# Fitting a helical minibinder to a GAF domain

How does a small protein cover a greasy patch while satisfying the charged and polar groups around it? The site on this target, a GAF domain-containing protein from Gammaproteobacteria, is mostly helical, with exposed hydrocarbon set among amides, acids and bases. The binder has 72 residues and meets it with two helices.

Target sequence: MSEINISQQVIRRLNQINQARAQGFDYQLIELLKLGLQRFNLDIGILSRIEDKLYTVVNCVTPEGVEMKPGDTFDFDITYCEITCGADKPVALEHVGNDDKYGTHPAYSSFGLESYIGIPIRVEGELYGTLNFSSAMPYPRKFSDFDIDALVLMASWLEGELLRQRLEKKLDQLTKELAHSN

Starting binder: MDLSGFTPEELRELEFYLNLAANLAQLANPGEDIDDEDRRRYYEEYRERYIVLIELVEEEIREFLERRAARQ

Computed backbone of the complex, before any changes:
Amino acid sequence: MSEINISQQVIRRLNQINQARAQGFDYQLIELLKLGLQRFNLDIGILSRIEDKLYTVVNCVTPEGVEMKPGDTFDFDITYCEITCGADKPVALEHVGNDDKYGTHPAYSSFGLESYIGIPIRVEGELYGTLNFSSAMPYPRKFSDFDIDALVLMASWLEGELLRQRLEKKLDQLTKELAHSN
Amino acid sequence: MDLSGFTPEELRELEFYLNLAANLAQLANPGEDIDDEDRRRYYEEYRERYIVLIELVEEEIREFLERRAARQ
Repeated sequence: MSEINISQQVIRRLNQINQARAQGFDYQLIELLKLGLQRFNLDIGILSRIEDKLYTVVNCVTPEGVEMKPGDTFDFDITYCEITCGADKPVALEHVGNDDKYGTHPAYSSFGLESYIGIPIRVEGELYGTLNFSSAMPYPRKFSDFDIDALVLMASWLEGELLRQRLEKKLDQLTKELAHSN
Repeated sequence: MDLSGFTPEELRELEFYLNLAANLAQLANPGEDIDDEDRRRYYEEYRERYIVLIELVEEEIREFLERRAARQ
């Protein structure tokens, strides 16, 4: 199986998630997070919303024993997503405890996560948050360009769906305002 | 492209591929105002990979249209 075939499988899985729109965005987001966890063989998948210094979990998939849930908040500056948003590109960290630059980052001492892959999510050019996956164990290999490809494909679909939701809310608000004016 | 006769499911699938390709194409040609050297270097180095991904999406579009044509 070529690595190009792996990207085609990600595209086809994203199409399946897209077709499930009638089941709602929360369902689609969980399926996206599960796709990423399976693709990267990681343990924690999160879509975050970031507003100034506030990091909010929009939704997550976690192993048993991790008590994270939608609506949980953290200080943005103590998350690895501070690195991701600062770089404004995909970030992949295989073994943070051994990393000369990030081994002293407050996220490491606060959460003890050794591996991380994340990407900024933007809607209409504005930072929304991050899509990220992590584990308490070091990653057993280097993240490859094909891992980054998968993350980019997932983010590209997600940004489009978030934009759709924003536009639908705007249309709904305008429709209600026109009905009220009449 | 003539979209008459597409089912809602077919329209969602076509929309999915077109949006995915459009987002990838935008990444392959980022705006000229990238100030950050590390970010600019990333997009220049990754540009060929974005093109390969666009080609994969185009192949998925072609296969989708062929499957649809075979049903008719």

Every structure and binding outcome here comes from computation, with no experiment behind it. Each variant is compared with the parent sequence, meaning the best design so far, and edits always refer to the binder.

## R39Q+Y42W

Should we worry that R39Q+Y42W might wreck binding? No, predicted binding is about the same. On the second helix, R39 gives up its salt bridge with target D88, which glutamine only grazes. W42 lies against target K89 and P90, as tyrosine does. This loop seems to accept either ring and to manage without the charge pair. The parent sequence stays.

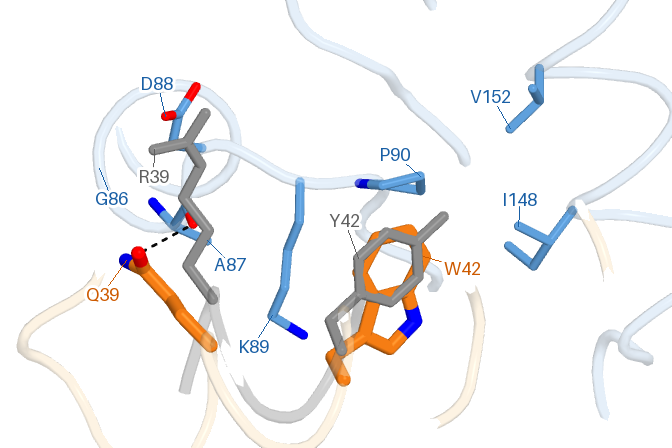
R39Q+Y42W near target D88, K89 and P90, with old side chains gray, new ones orange and target residues blue. The close-ups each come from a single predicted structure, whose polar contacts are dashed; a bond that most other predictions lack is treated as absent in the text.

## F16Y+L24V+V57T

Up, down or flat: binding after F16Y+L24V+V57T? Far down, in the prediction. In the parent sequence's first helix, F16 nestles among target I11, L14, N15, N18 and W157, and L24 meets target L153. V57, on the second helix, brushes target I11. The edits add polarity or shorten a hydrophobic side chain, but the variant cannot be placed reliably, so its contacts offer no explanation. It is dropped.

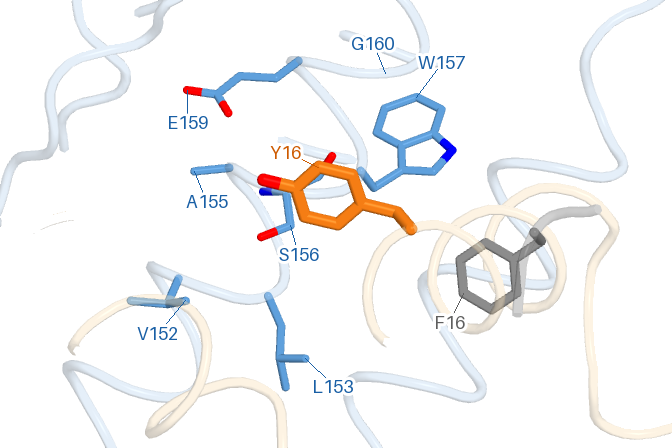
F16Y, with the variant laid onto the parent sequence's pose, near target L153, S156 and W157.

## F16W+Y43R+R49P

Could F16W+Y43R+R49P cost the binder some of its grip? Yes, the modelled grip loosens greatly. The bulkier W16 loses target I11, though it hydrogen-bonds to target N15. R43 loses tyrosine's faint touch on target D88. P49 trades a salt bridge with target D149 for contact with target I4 and F146, and the binder shifts. Proline may distort the second helix, but any of the edits could contribute. None is kept.

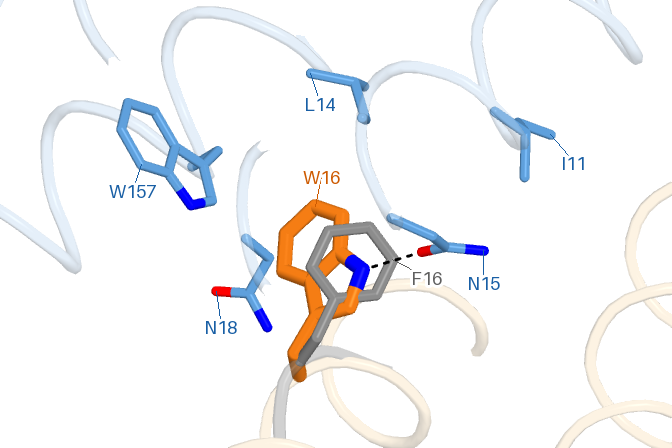
F16W among target I11, L14, N15, N18 and W157.

## R39Q+L56A

Gain, loss or no change from R39Q+L56A? Essentially no change is predicted. This time Q39 replaces the salt bridge to target D88 with a hydrogen bond. A56, on the second helix, still reaches target I4 but no longer Q8. Binder Y46 and L53 pick up target V152, which may offset the smaller side chain. The parent sequence stands.

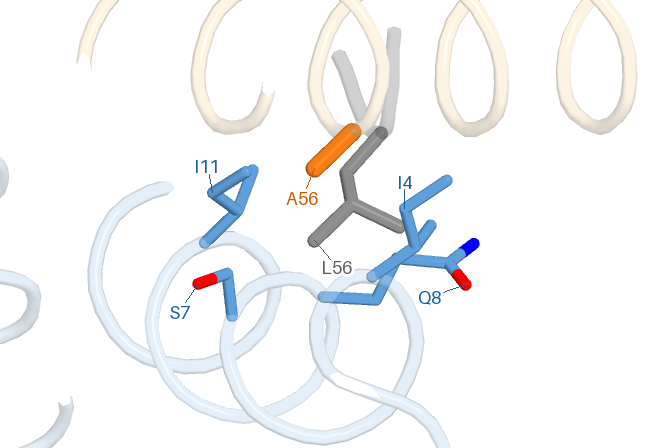
L56A beside target I4, S7, Q8 and I11.

## L20A+V57I+E59M

Is there reason to fear for binding with L20A+V57I+E59M? Yes, it is predicted to worsen. L20 covers target I11, L153 and S156, whereas alanine only skims S156. Binder L24 also loses target L153. I57 gains contact with target I11, and M59 remains as marginal as the glutamate. Uncovering the hydrophobic patch is a likely cause, and the variant is set aside.

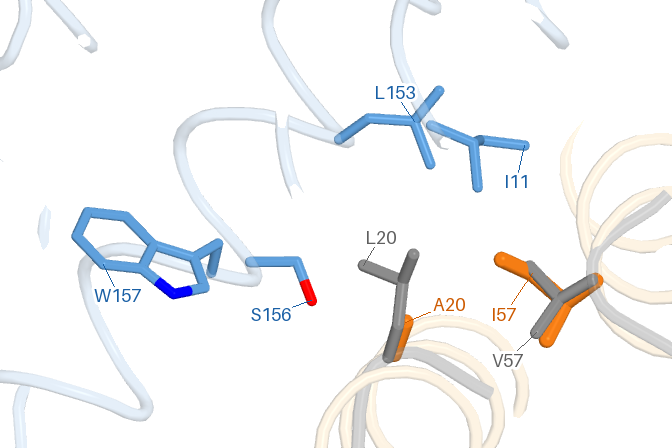
L20A+V57I facing target I11, L153, S156 and W157.

## R12I+N23A

Does binding go up, down or stay flat after R12I+N23A? Up, by prediction. Both first-helix edits remove a hydrogen bond: binder R12's to target Q19, and N23's to the backbone of target S156. Their replacements only brush target N18 and S156, so the contacts do not explain the gain. Alanine's preference for helices may help, as may removing a positive charge near target R21. This variant becomes the parent sequence.

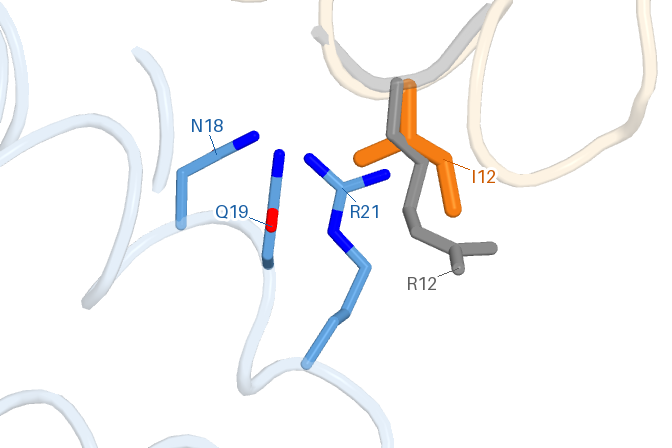
R12I near target N18, Q19 and R21.

## E45R+E48G+Y50F

Might E45R+E48G+Y50F loosen the binder's hold? No, the predicted hold tightens. E45 has no steady partner, but R45 forms a salt bridge with target D145. Position 48 stays clear of the target, and F50 rests on target V152 just as tyrosine does. Swapping acids for a base and a neutral residue plausibly suits this acidic stretch, although no edit is tested alone. All three join the parent sequence.

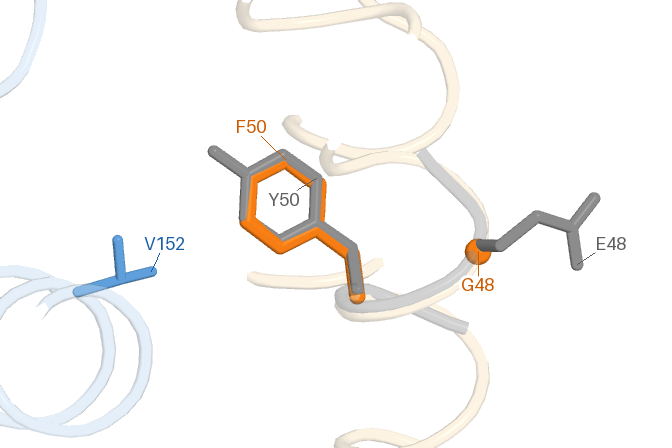
Y50F and E48G, shown with target V152.

## E9D+V52E

Does E9D+V52E bring a gain, a loss or no change? No real change in computed binding. Position 9 hydrogen-bonds to target Q19 through its own backbone, and the shorter aspartate preserves that bond. Position 52 makes no lasting target contact as either valine or glutamate. The parent sequence is retained.

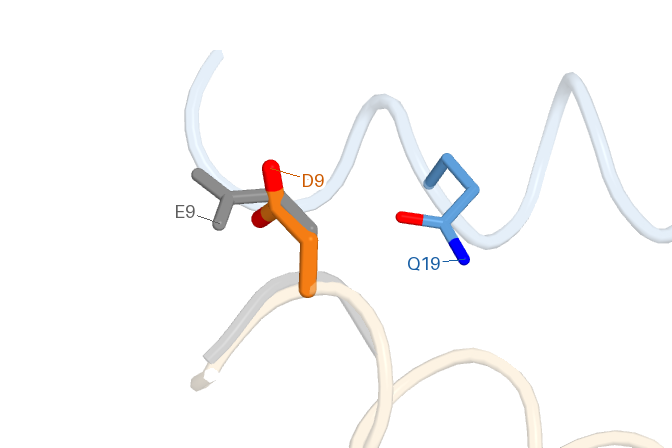
E9D next to target Q19.

## F16M+D38R

Should F16M+D38R make us nervous about binding? Yes, the prediction is weaker binding. M16 keeps most of phenylalanine's neighbours but loses target I11, and binder L20 moves off target I11 and L153 toward S156 and W157. R38, like the aspartate, only skirts the loop around target K89. A flexible chain may fill this pocket less well than a flat ring, though the added positive charge could also matter. Neither edit is kept.

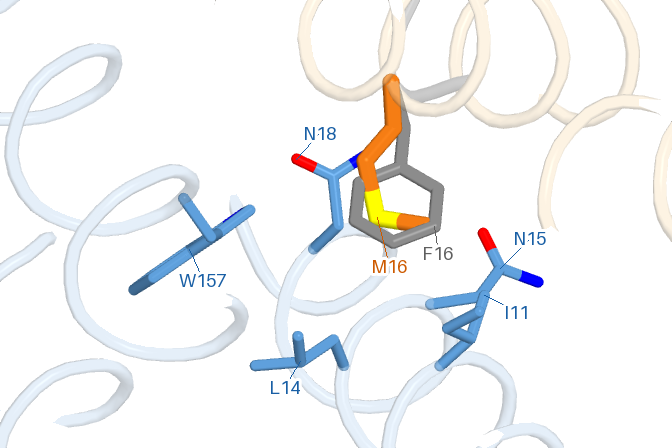
F16M among target I11, L14, N15, N18 and W157.

## F16Y+Y46L+L53F

Which way does binding move after F16Y+Y46L+L53F, if at all? Sharply down, as modelled. Y16 keeps the pocket contacts and adds a hydrogen bond to the backbone of target I11. On the second helix, L46 loses tyrosine's hydrogen bond to target D145 and its contact with target I148, while F53 loses target L153. Binder R49 and F50 also let go of target D145 and V152, respectively. The damage therefore seems to lie along the second helix. The variant is dropped.

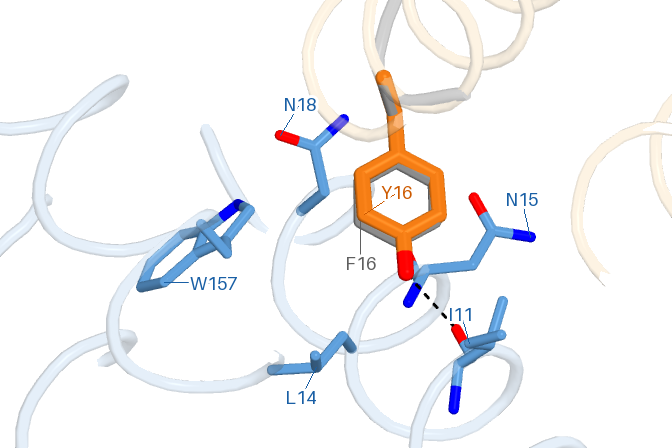
F16Y with target I11, L14, N15, N18 and W157.

## Y17R+E63A

Could Y17R+E63A weaken the binder's grasp? Yes, the predicted loss is large. A63 cannot form glutamate's salt bridge with target R12. Position 17 only grazes target I11 and N15 before and after, yet binder I12 and E13 lose their hydrogen bonds to target N18 and N15. Tyrosine may support the binder's own fold, or arginine may sit badly near a target helix bearing positive charge. The contacts cannot settle this, and the parent sequence stays.

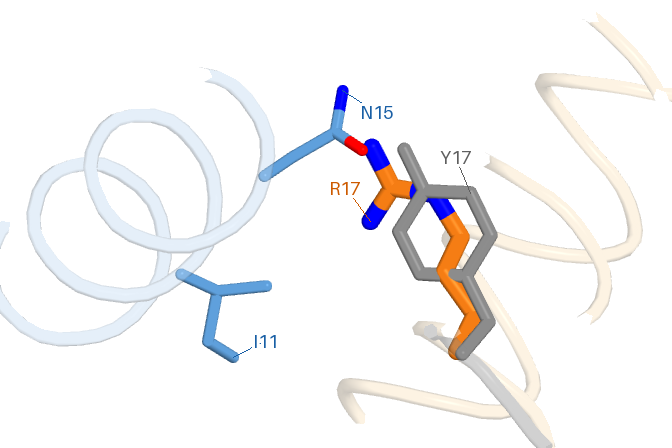
Y17R beside target I11 and N15.

## E9N+Y42S+E60D

Gain, loss or no change from E9N+Y42S+E60D? A predicted loss. N9 lacks the backbone hydrogen bond to target Q19. S42 gives up the ring's contact with target K89 and P90, and binder R39 and Y46 lose their polar links to target D88 and D145. D60 keeps the salt bridge to target R12 but no longer lies against it. Since tryptophan is tolerated at 42, a large ring may help seat this end of the helix. These edits are discarded.

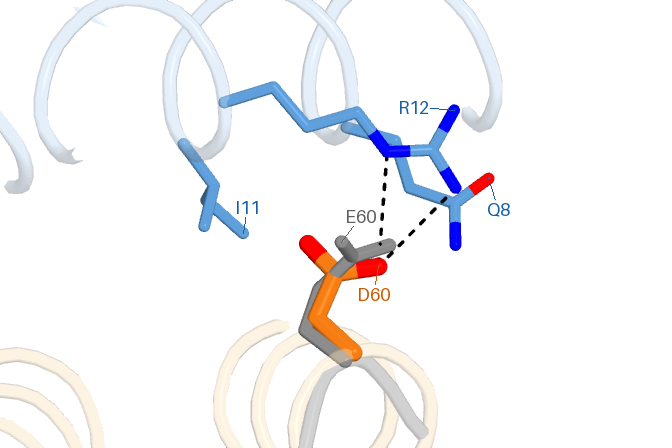
E60D near target Q8, I11 and R12.

## F16Y+E63L

Is F16Y+E63L a threat to binding? No, it seems to leave predicted binding alone. Y16 again hydrogen-bonds to the backbone of target I11 and keeps the other pocket contacts. L63 gives up the salt bridge with target R12. Unless the edits offset each other, both are tolerated, which points to the accompanying edits in the earlier F16Y variants and to Y17R in Y17R+E63A. The parent sequence is unchanged.

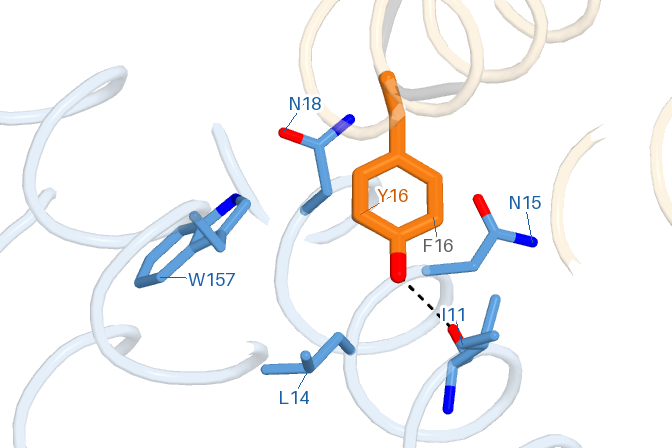
F16Y in the pocket of target I11, L14, N15, N18 and W157.

## F16L+L53R

Up, down or flat with F16L+L53R? Predicted binding is far down. The edits remove the ring from the pocket beside target W157 and put a charge where leucine meets target D149 and L153. Arginine might pair with the acid, but it would cover the target's leucine poorly. No trustworthy pose emerges, so this remains conjecture. Neither edit goes forward.

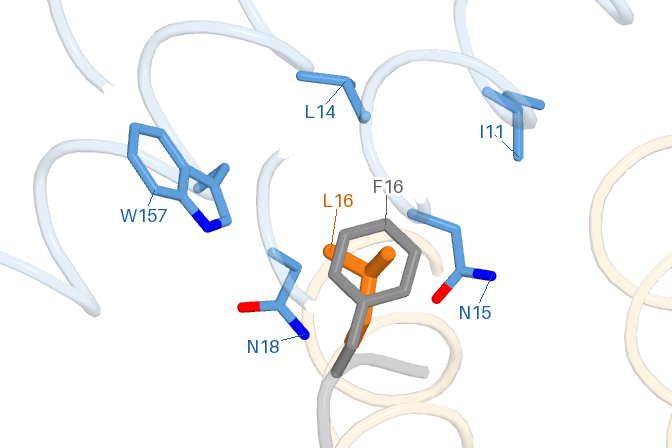
F16L with target I11, L14, N15, N18 and W157.

## E13F+E60Y

Could the binder lose some grip through E13F+E60Y? Yes, the computed grip loosens. F13 still touches target N15 but cannot hydrogen-bond to it. Y60 leaves target R12 for I11, and binder E63 loses its salt bridge to that arginine too. Added rings apparently cannot make up for these polar partnerships, so the parent sequence stands.

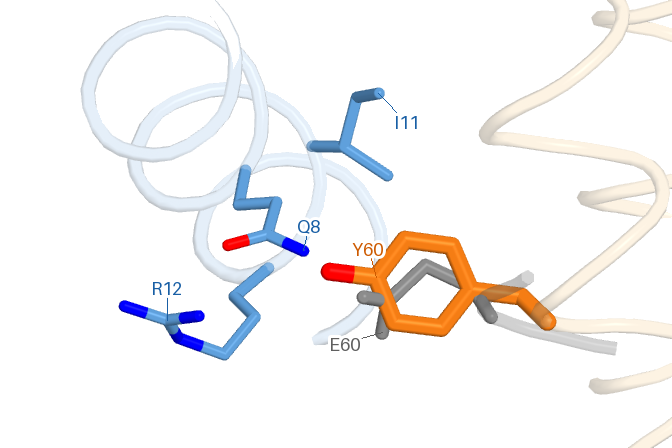
E60Y near target Q8, I11 and R12.

## R45H+R49N

Is R45H+R49N a gain, a loss or neither? Neither, according to the prediction. In the parent sequence, R45 pairs with target D145, and R49 with target E3, D145 and D149. H45 instead hydrogen-bonds to D145, and N49 to D149. These acids seem about as well served by hydrogen-bond donors as by salt bridges. The parent sequence is kept.

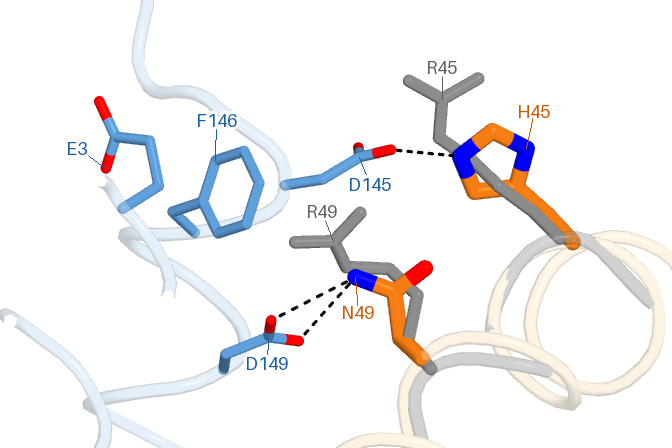
R45H+R49N facing target E3, D145, F146 and D149.

## A23L+R49N+E63S

Should we be concerned about binding after A23L+R49N+E63S? Yes, it is expected to weaken. L23 presses on target S156, which alanine only brushes. N49 again swaps salt bridges for a hydrogen bond to target D149, and S63 loses target R12. Similar losses at 49 and 63 are tolerated in other variants, so bulk at 23 is a suspect, though the losses may simply add up. The variant is dropped.

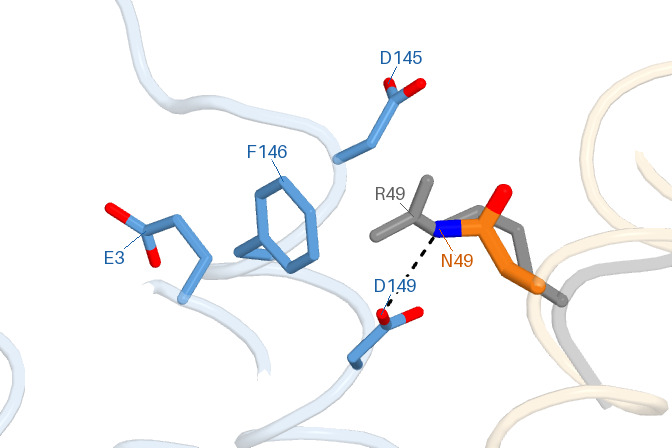
R49N facing target E3, D145, F146 and D149.

## The resulting design

The best design carries R12I+N23A+E45R+E48G+Y50F. It is predicted to bind better than the starting binder, and its interface is modelled with confidence.

Final binder: MDLSGFTPEELIELEFYLNLAAALAQLANPGEDIDDEDRRRYYERYRGRFIVLIELVEEEIREFLERRAARQ

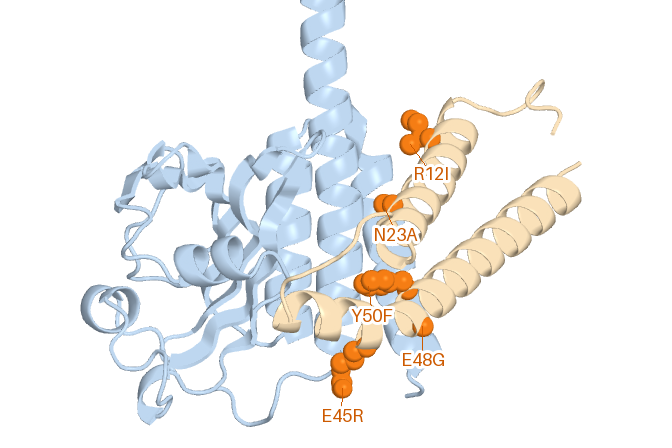
The whole final complex, with the target pale blue, the binder pale orange and side chains that differ from the start as orange spheres.

## What this target wants

The predictions favor a well-covered hydrophobic centre. Binder position 16 suits phenylalanine, or possibly tyrosine, in the pocket between target I11 and W157. Leucines at binder 20, 24 and 53 cover target L153. Rings at binder 42, 46 and 50 meet target P90, I148 and V152, respectively, and Y46 also hydrogen-bonds to target D145.

Around that centre, they favor matched polar groups: arginine or another donor at binder 45 and 49 for target D145 and D149, and glutamates at binder 13 and 60 for target N15 and R12. Isoleucine at binder 12 with alanine at 23 does well, while the salt bridges from binder 39 and 63 appear individually dispensable.

Because edits come in groups, the cautions are inferences. The predictions argue against shrinking binder 20 or 42, putting leucine at 46, placing arginine at 17 or 53, adding bulk at 23, or introducing proline into the second helix.